Shaping a minibinder against ATP synthase subunit epsilon

The surface our binder covers is made mostly of beta strands, with exposed phenylalanine, leucine and valine side chains among polar and charged neighbors. It belongs to the epsilon subunit of F0F1 ATP synthase from Aeriscardovia sp.

The target sequence is: MAAKTFDVTVASREKPLWQGKASQVQVPALGGGLAFLPGHASSFVLLSKGDLKINGEKDLAFSIEGGFASFEKNQMVIAVDSGEEEELKPKKA

Our starting binder, 63 residues long, is: DDDDEERYAYYDSPDGRRYRLHARFEGDVARLVVEYEDDGRWHPLPLSQTLPREVAERLLPRQ

The two are predicted to dock like this:
Amino acid sequence: MAAKTFDVTVASREKPLWQGKASQVQVPALGGGLAFLPGHASSFVLLSKGDLKINGEKDLAFSIEGGFASFEKNQMVIAVDSGEEEELKPKKA
Amino acid sequence: DDDDEERYAYYDSPDGRRYRLHARFEGDVARLVVEYEDDGRWHPLPLSQTLPREVAERLLPRQ
């Protein structure tokens, strides 16, 4: 059984941020945090300030100021007003 | 200012494709649709949201 992935694009008003494949994306949606997985139903959610976390071949995080996320046909587009990539540190303790 | 009809915010992606959030303000609410640019044309994604005006304005500040 191979892990499924979906395409992710992280765009911003200032500059392109990231594009690649992920097995999970967590967004700071206005109604509360949400996680997207392969096969997720089509969704359009609005984002607040918070952390955008991407898991897959590599793990990434962005500190964002808000935006939107759209998931459709196994493709996720995340667009943020501003964002800065953060290096994730291993801290599972 | 009374330009509450429509607003757009534009976003650049790493593959060069542009996206925009298209909001139509109608009184105290806004309808939002995401659009992407392909070959010089904008295409709406099928999902939309209706939000209170003040929430939509945080995403699309006045010009």

All structures and outcomes here are computed, and none has been measured. Each step modifies the running best, and its substitutions carry forward only if they improve on it.

We begin with Leu32Ile + Leu47Ile, which is predicted to hurt binding. In the binder's third strand, residue 32 still meets target Phe44, and loop residue 47 still covers target Ser42, Ser43 and Phe44. However, binder Gln49 loses its hydrogen bond to the Phe44 backbone. Isoleucine branches closer to the main chain and may shift the fit, though we cannot blame either substitution alone.

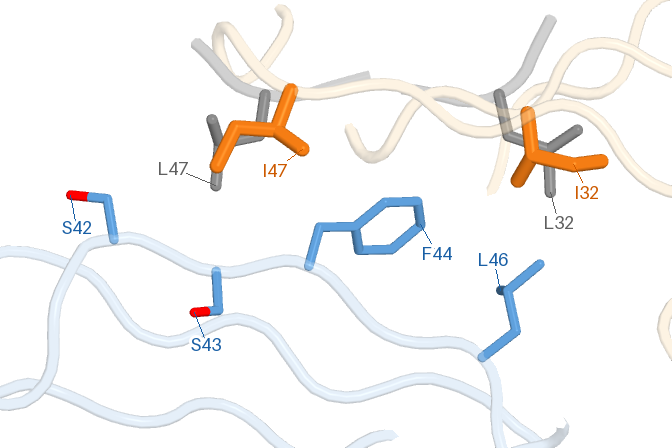
Leu32Ile + Leu47Ile beside target Ser42, Ser43, Phe44 and Leu46, with old side chains gray, new ones orange and target residues blue. In every panel, a dashed line is a polar contact in that particular model; the text follows the consensus of the predictions, so the two can differ.

For Asp12Leu + Ser13Ala, the prediction is favorable. Both sit in the binder's first strand. Residue 12 keeps its backbone pairing with target Ser12 and its contact with target Pro16, while residue 13 still only grazes the surface. Nearby, binder Tyr11 gains a hydrogen bond to target Asp81. Less polar side chains may settle this strand better beside the proline. The pair joins the running best.

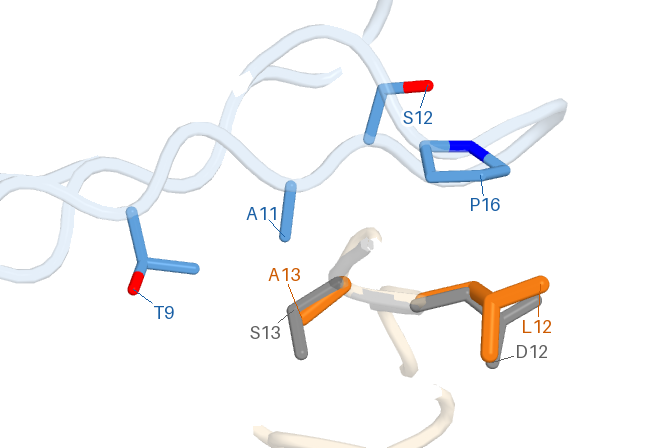
Asp12Leu + Ser13Ala with target Thr9, Ala11, Ser12 and Pro16.

Tyr11Lys + Asp15Glu seems to hurt badly in the model, which can no longer place the binder reliably. Binder Tyr11 had nestled among target Ser12, Arg13, Phe68, Ala79 and Val80, while binder loop residue Asp15 hydrogen-bonded to target Gln19. Replacing a ring with a positive charge beside an arginine is a plausible cause, but two things change at once.

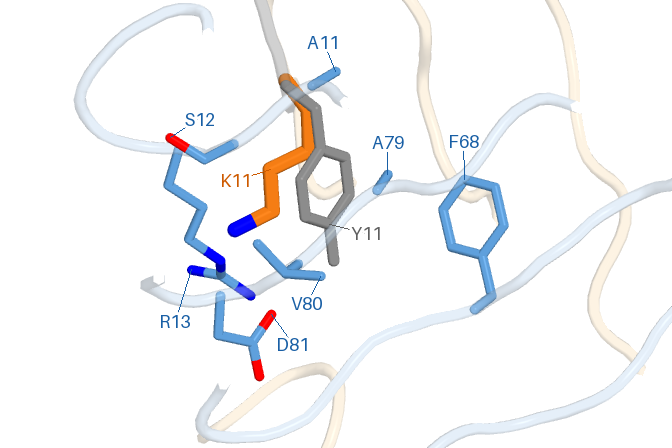
Tyr11Lys laid onto the earlier pose, near target Arg13, Phe68 and Asp81.

Tyr11Leu alone is predicted to weaken binding severely. Again there is no trustworthy bound arrangement, and now position 11 is isolated. Being hydrophobic is apparently insufficient, since leucine has neither the broad ring that meets target Phe68 nor a hydroxyl for target Asp81.

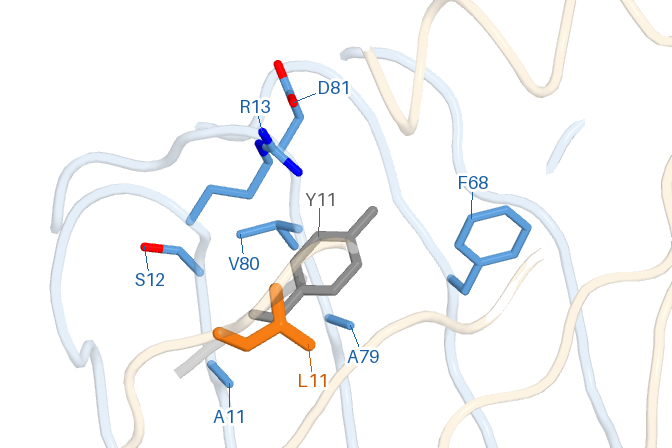
Tyr11Leu with target Arg13, Phe68, Ala79 and Asp81.

With Asp15Ser, we see no appreciable predicted effect. The binder loop residue gives up its packing against target Gln19 but still hydrogen-bonds to it, now through its own backbone. The aspartate looks dispensable, although without a gain it stays.

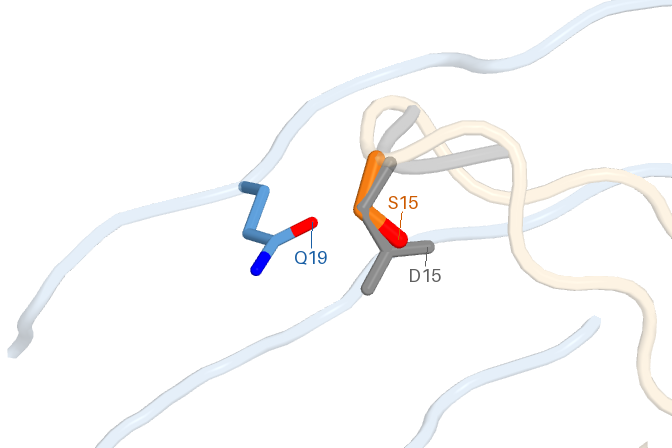
Asp15Ser beside target Gln19.

Tyr11Phe + Ala13Gly appears to hurt modelled binding greatly. Phenylalanine keeps the ring's contacts but lacks the hydroxyl to bond with target Asp81. Glycine loses a faint contact with target Thr9 and may loosen the binder's first strand. Either could be responsible, and new contacts from binder Leu12 to target Lys15 and binder Pro14 to target Thr9 do not compensate.

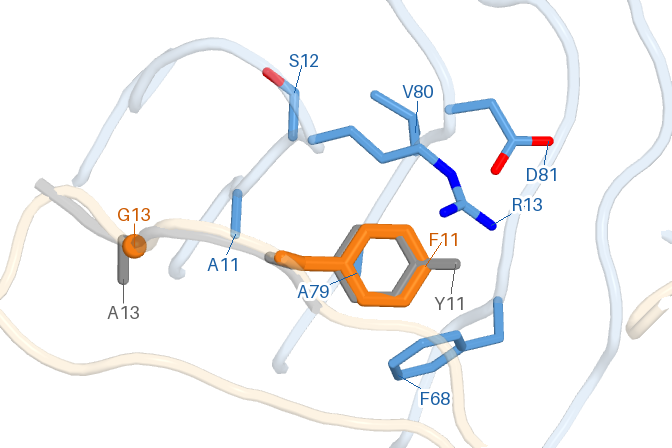
Tyr11Phe + Ala13Gly with target Ala11, Arg13, Phe68 and Asp81.

Leu47Ile + Leu59Val is computed to be neutral for binding. Binder residue 47 keeps its partners, and residue 59, in the helix, retains its contact with target Leu46 and its backbone hydrogen bond to target Arg13. Tolerance of Ile47 here hints that Leu32Ile caused the earlier setback, without proving it.

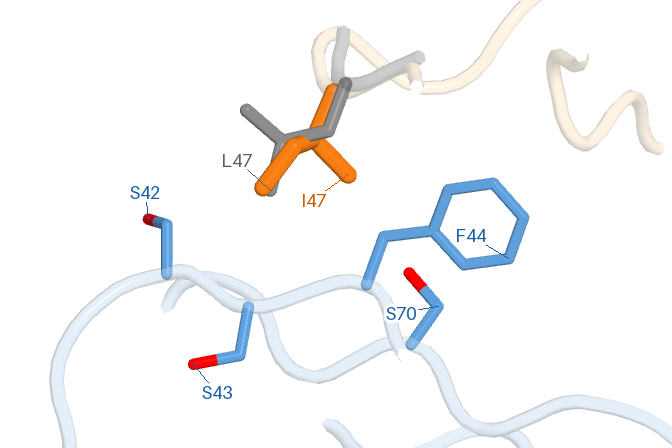
Leu47Ile against target Ser42, Ser43 and Phe44.

For Leu12Ile, the forecast is essentially no effect. The side chain trades target Pro16 for target Lys15, while the backbone pairing with target Ser12 survives. Either hydrophobic shape seems to support this strand, and leucine remains.

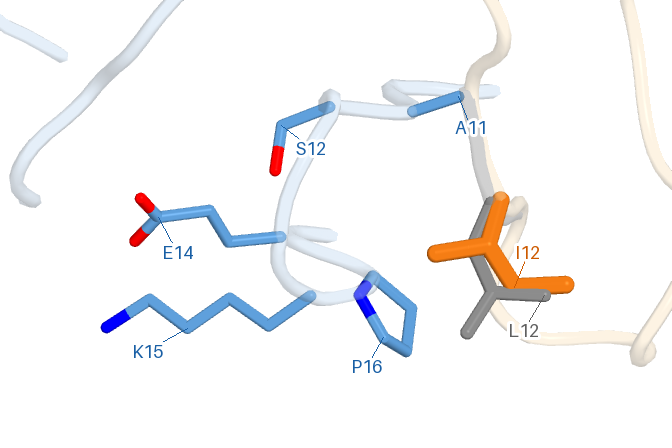
Leu12Ile beside target Ser12, Lys15 and Pro16.

Tyr11Glu + Val34Ile seems to do great damage to predicted binding, and no convincing complex emerges. Binder Val34, in the third strand, had touched target Phe44 and Phe68. Its replacement may contribute, but I suspect the glutamate, which removes the ring and brings negative charge toward target Asp81.

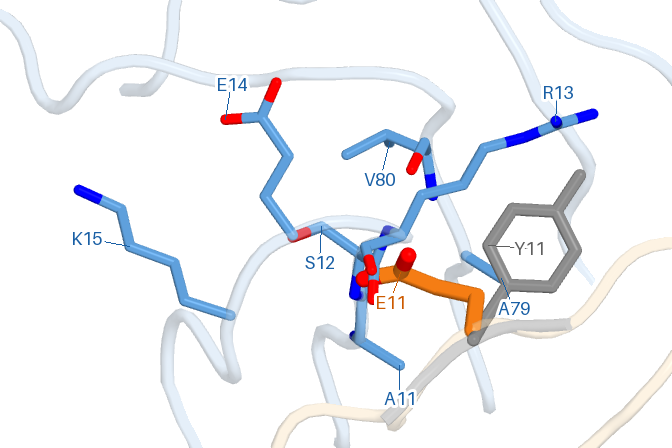
Tyr11Glu laid onto the earlier pose, near target Ser12, Arg13, Ala79 and Val80.

Leu21Ile is expected to be neutral for binding. From the binder's second strand, either side chain reaches target Phe44 and Phe68. Those rings apparently accept either branching pattern here, and the running best is unchanged.

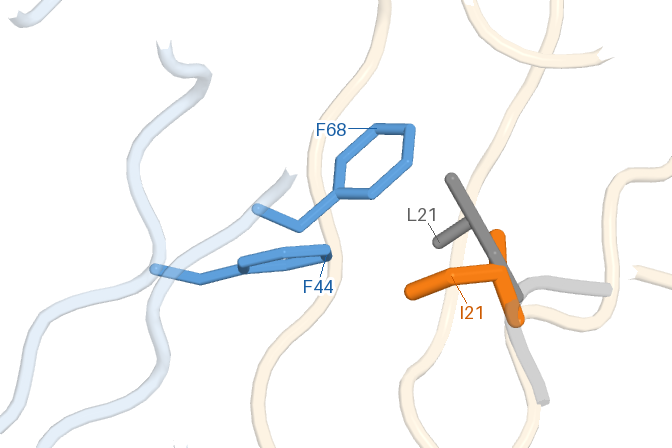
Leu21Ile against target Phe44 and Phe68.

For Leu45Pro, the computed verdict is unfavorable. This binder loop residue goes from brushing target Ser70 to brushing target Glu72. The clearer losses lie elsewhere, as binder Tyr11 loses its bond to target Asp81 and binder Leu47 comes away from target Phe44. Proline restricts the backbone, so it may reshape the loop and disturb the wider fit.

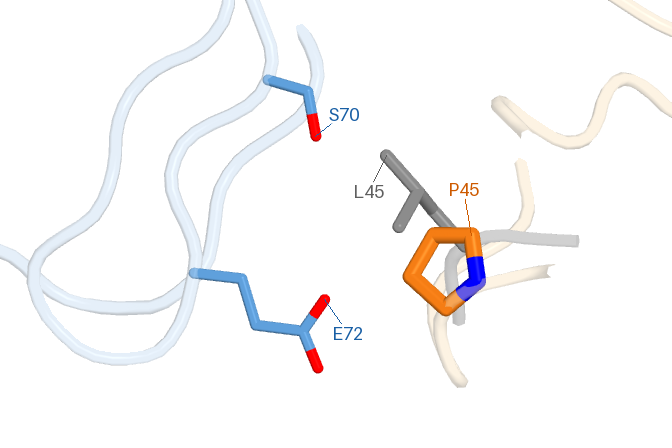
Leu45Pro near target Ser70 and Glu72.

Val34Tyr + Leu47Arg seems to hurt modelled binding. The new tyrosine leaves target Phe44, keeps Phe68 and reaches Ser70 and Val77. The arginine retains target Phe44 but abandons Ser42 and Ser43. Binder Gln49 again loses its hydrogen bond to the target backbone, so the added bulk may crowd this region.

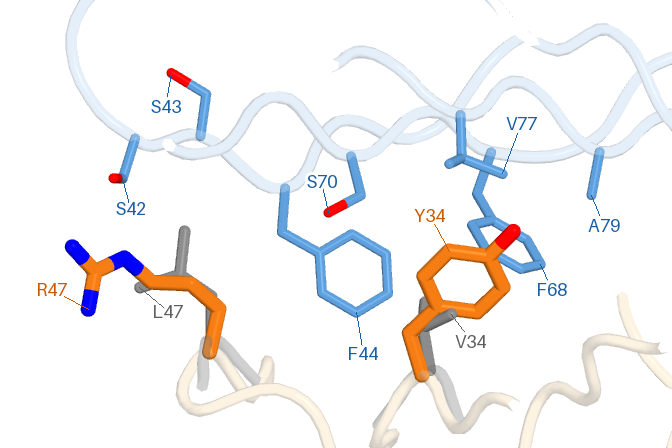
Val34Tyr + Leu47Arg with target Ser42, Phe44, Phe68, Ser70 and Val77.

Ser48Asn is predicted to be neutral for binding. Before and after, this binder loop residue only skims target Phe44, so exchanging small polar side chains probably has little to act on.

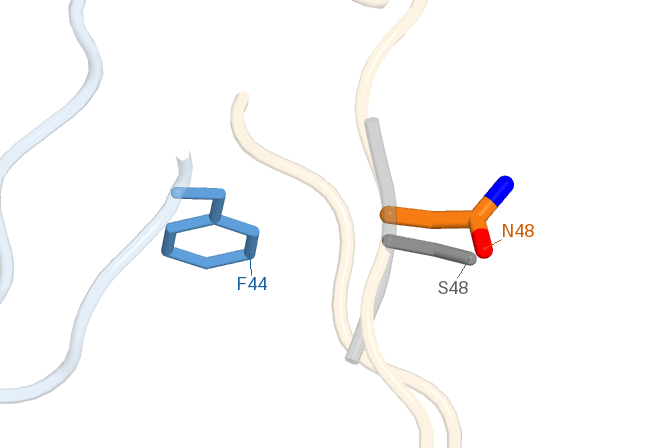
Ser48Asn beside target Phe44.

For Leu59Tyr, the prediction is favorable. Like leucine, the tyrosine contacts target Leu46 and makes a backbone hydrogen bond to target Arg13. It also reaches the target's Leu30, Leu47 and Gly67, and hydrogen-bonds to the backbone of target Leu47. Binder Leu32 picks up target Leu46 too. A large ring with a polar tip seems well suited to nonpolar surface bordered by exposed backbone. We carry Tyr59 forward.

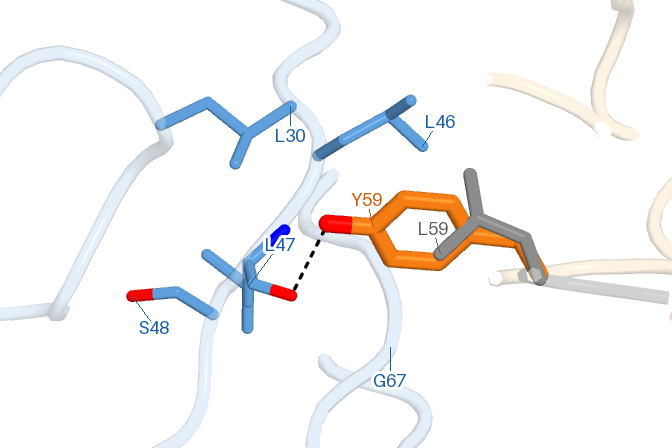
Leu59Tyr among target Leu30, Leu46, Leu47 and Gly67.

Leu47Asp seems to do next to nothing to predicted binding. This binder loop residue stops resting against target Ser42, Ser43 and Phe44, and instead hydrogen-bonds to target Ser42 and the backbone of target Ser43. The polar bonds may roughly repay the lost packing, and the leucine stays.

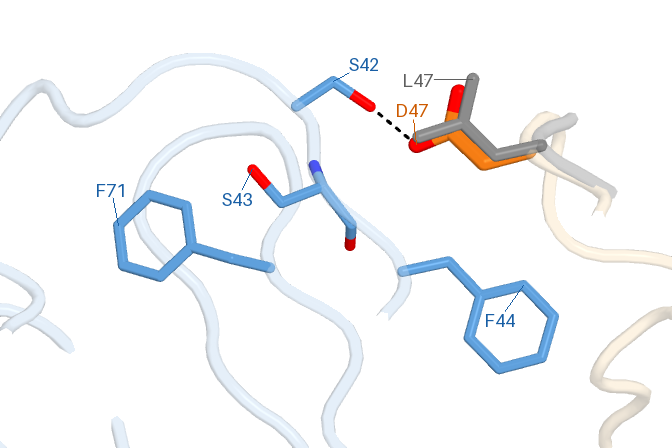
Leu47Asp beside target Ser42, Ser43 and Phe44.

Ala9Ile + Leu12Glu is computed to hurt binding. In the binder's first strand, Ile9 presses more fully against target Arg13, and Glu12 keeps leucine's contacts. Elsewhere, binder Leu21 loses target Phe44, binder Tyr59 swaps its packing against target Gly67 for a hydrogen bond, and binder Asp15 gains a hydrogen bond to target Gln19. An acid beside target Pro16 may be unwelcome, which fits the earlier gain when Asp12 was replaced, but neither step isolates that position.

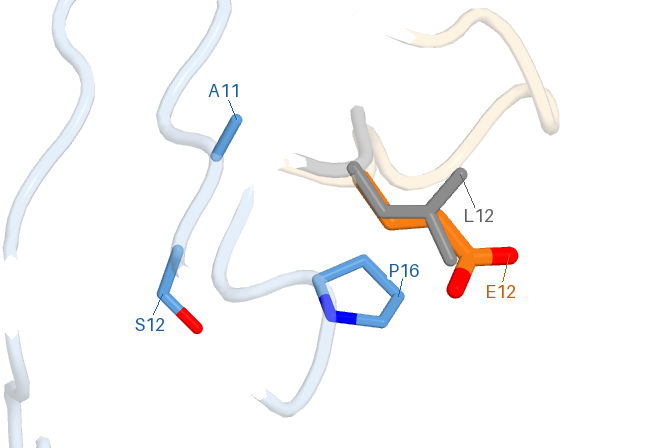
Leu12Glu with target Ala11, Ser12 and Pro16.

For Leu45Lys, the modelled effect is favorable. Where the leucine in this binder loop only brushes target Ser70, lysine lies against it and forms a salt bridge with target Glu72. A long, flexible side chain with a positive tip seems to suit this acidic spot, even though binder Tyr59 slips away from target Leu30. Lys45 enters the running best.

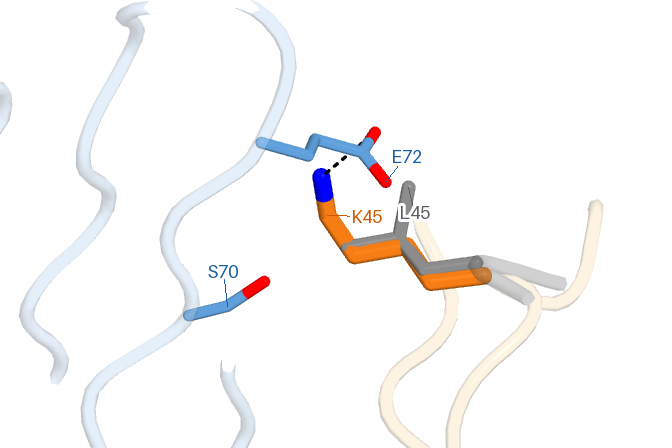
Leu45Lys with target Ser70 and Glu72.

Leu51Val + Val55Ile seems to leave predicted binding about where it is. In the binder's fifth strand, the shorter Val51 keeps only a faint contact with target Leu46. In the helix, Ile55 still skims target Leu30 and now grazes Leu46 as well. The two shifts may offset each other, or neither may matter much, and the pair is not kept.

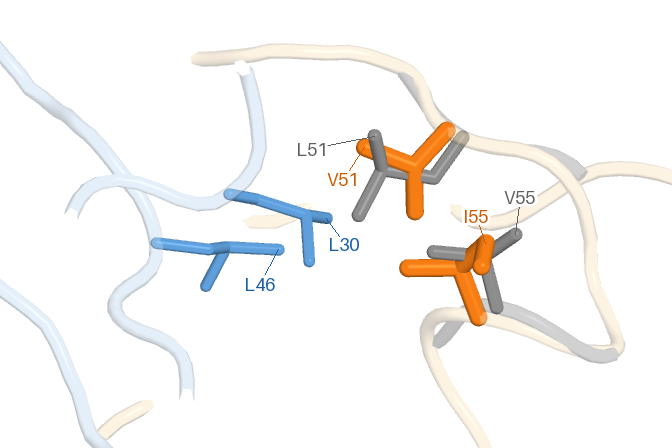
Leu51Val + Val55Ile near target Leu30 and Leu46.

The best design overall therefore carries Asp12Leu + Ser13Ala + Leu45Lys + Leu59Tyr. Its predicted interface is far better than the starting one, and it is modelled with confidence.

Its sequence is: DDDDEERYAYYLAPDGRRYRLHARFEGDVARLVVEYEDDGRWHPKPLSQTLPREVAERYLPRQ

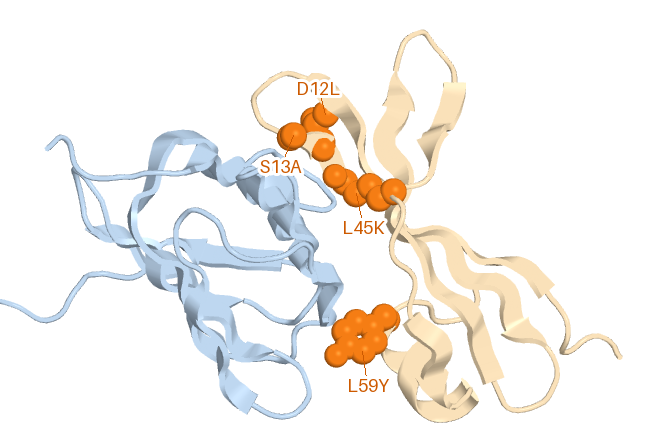
The whole final complex, with the target pale blue, the binder pale orange and the side chains that differ from the start as orange spheres.

So what does this target want from a binder? Above all, the predictions favor tyrosine at binder position 11, with its ring among target Arg13, Phe68, Ala79 and Val80 and its hydroxyl bonded to target Asp81. Every design that replaces it fares far worse, although only leucine is tested alone. Next door, they favor a hydrophobic residue 12, its backbone paired with target Ser12, together with alanine at 13. They also favor a second tyrosine at 59, reaching the backbone of target Leu47, and a lysine at 45, facing target Glu72.

Between these anchors, modest aliphatic side chains at binder positions 21, 32, 34 and 51 cover target Phe44, Leu46 and Phe68, while binder Gln49 bonds to the backbone of target Phe44. Binder positions 15, 47 and 48 allow some latitude. The predictions argue against proline at 45 and, less certainly because they come in paired substitutions, against an acid at 12, glycine at 13, isoleucine at 32 and added bulk at 34 and 47.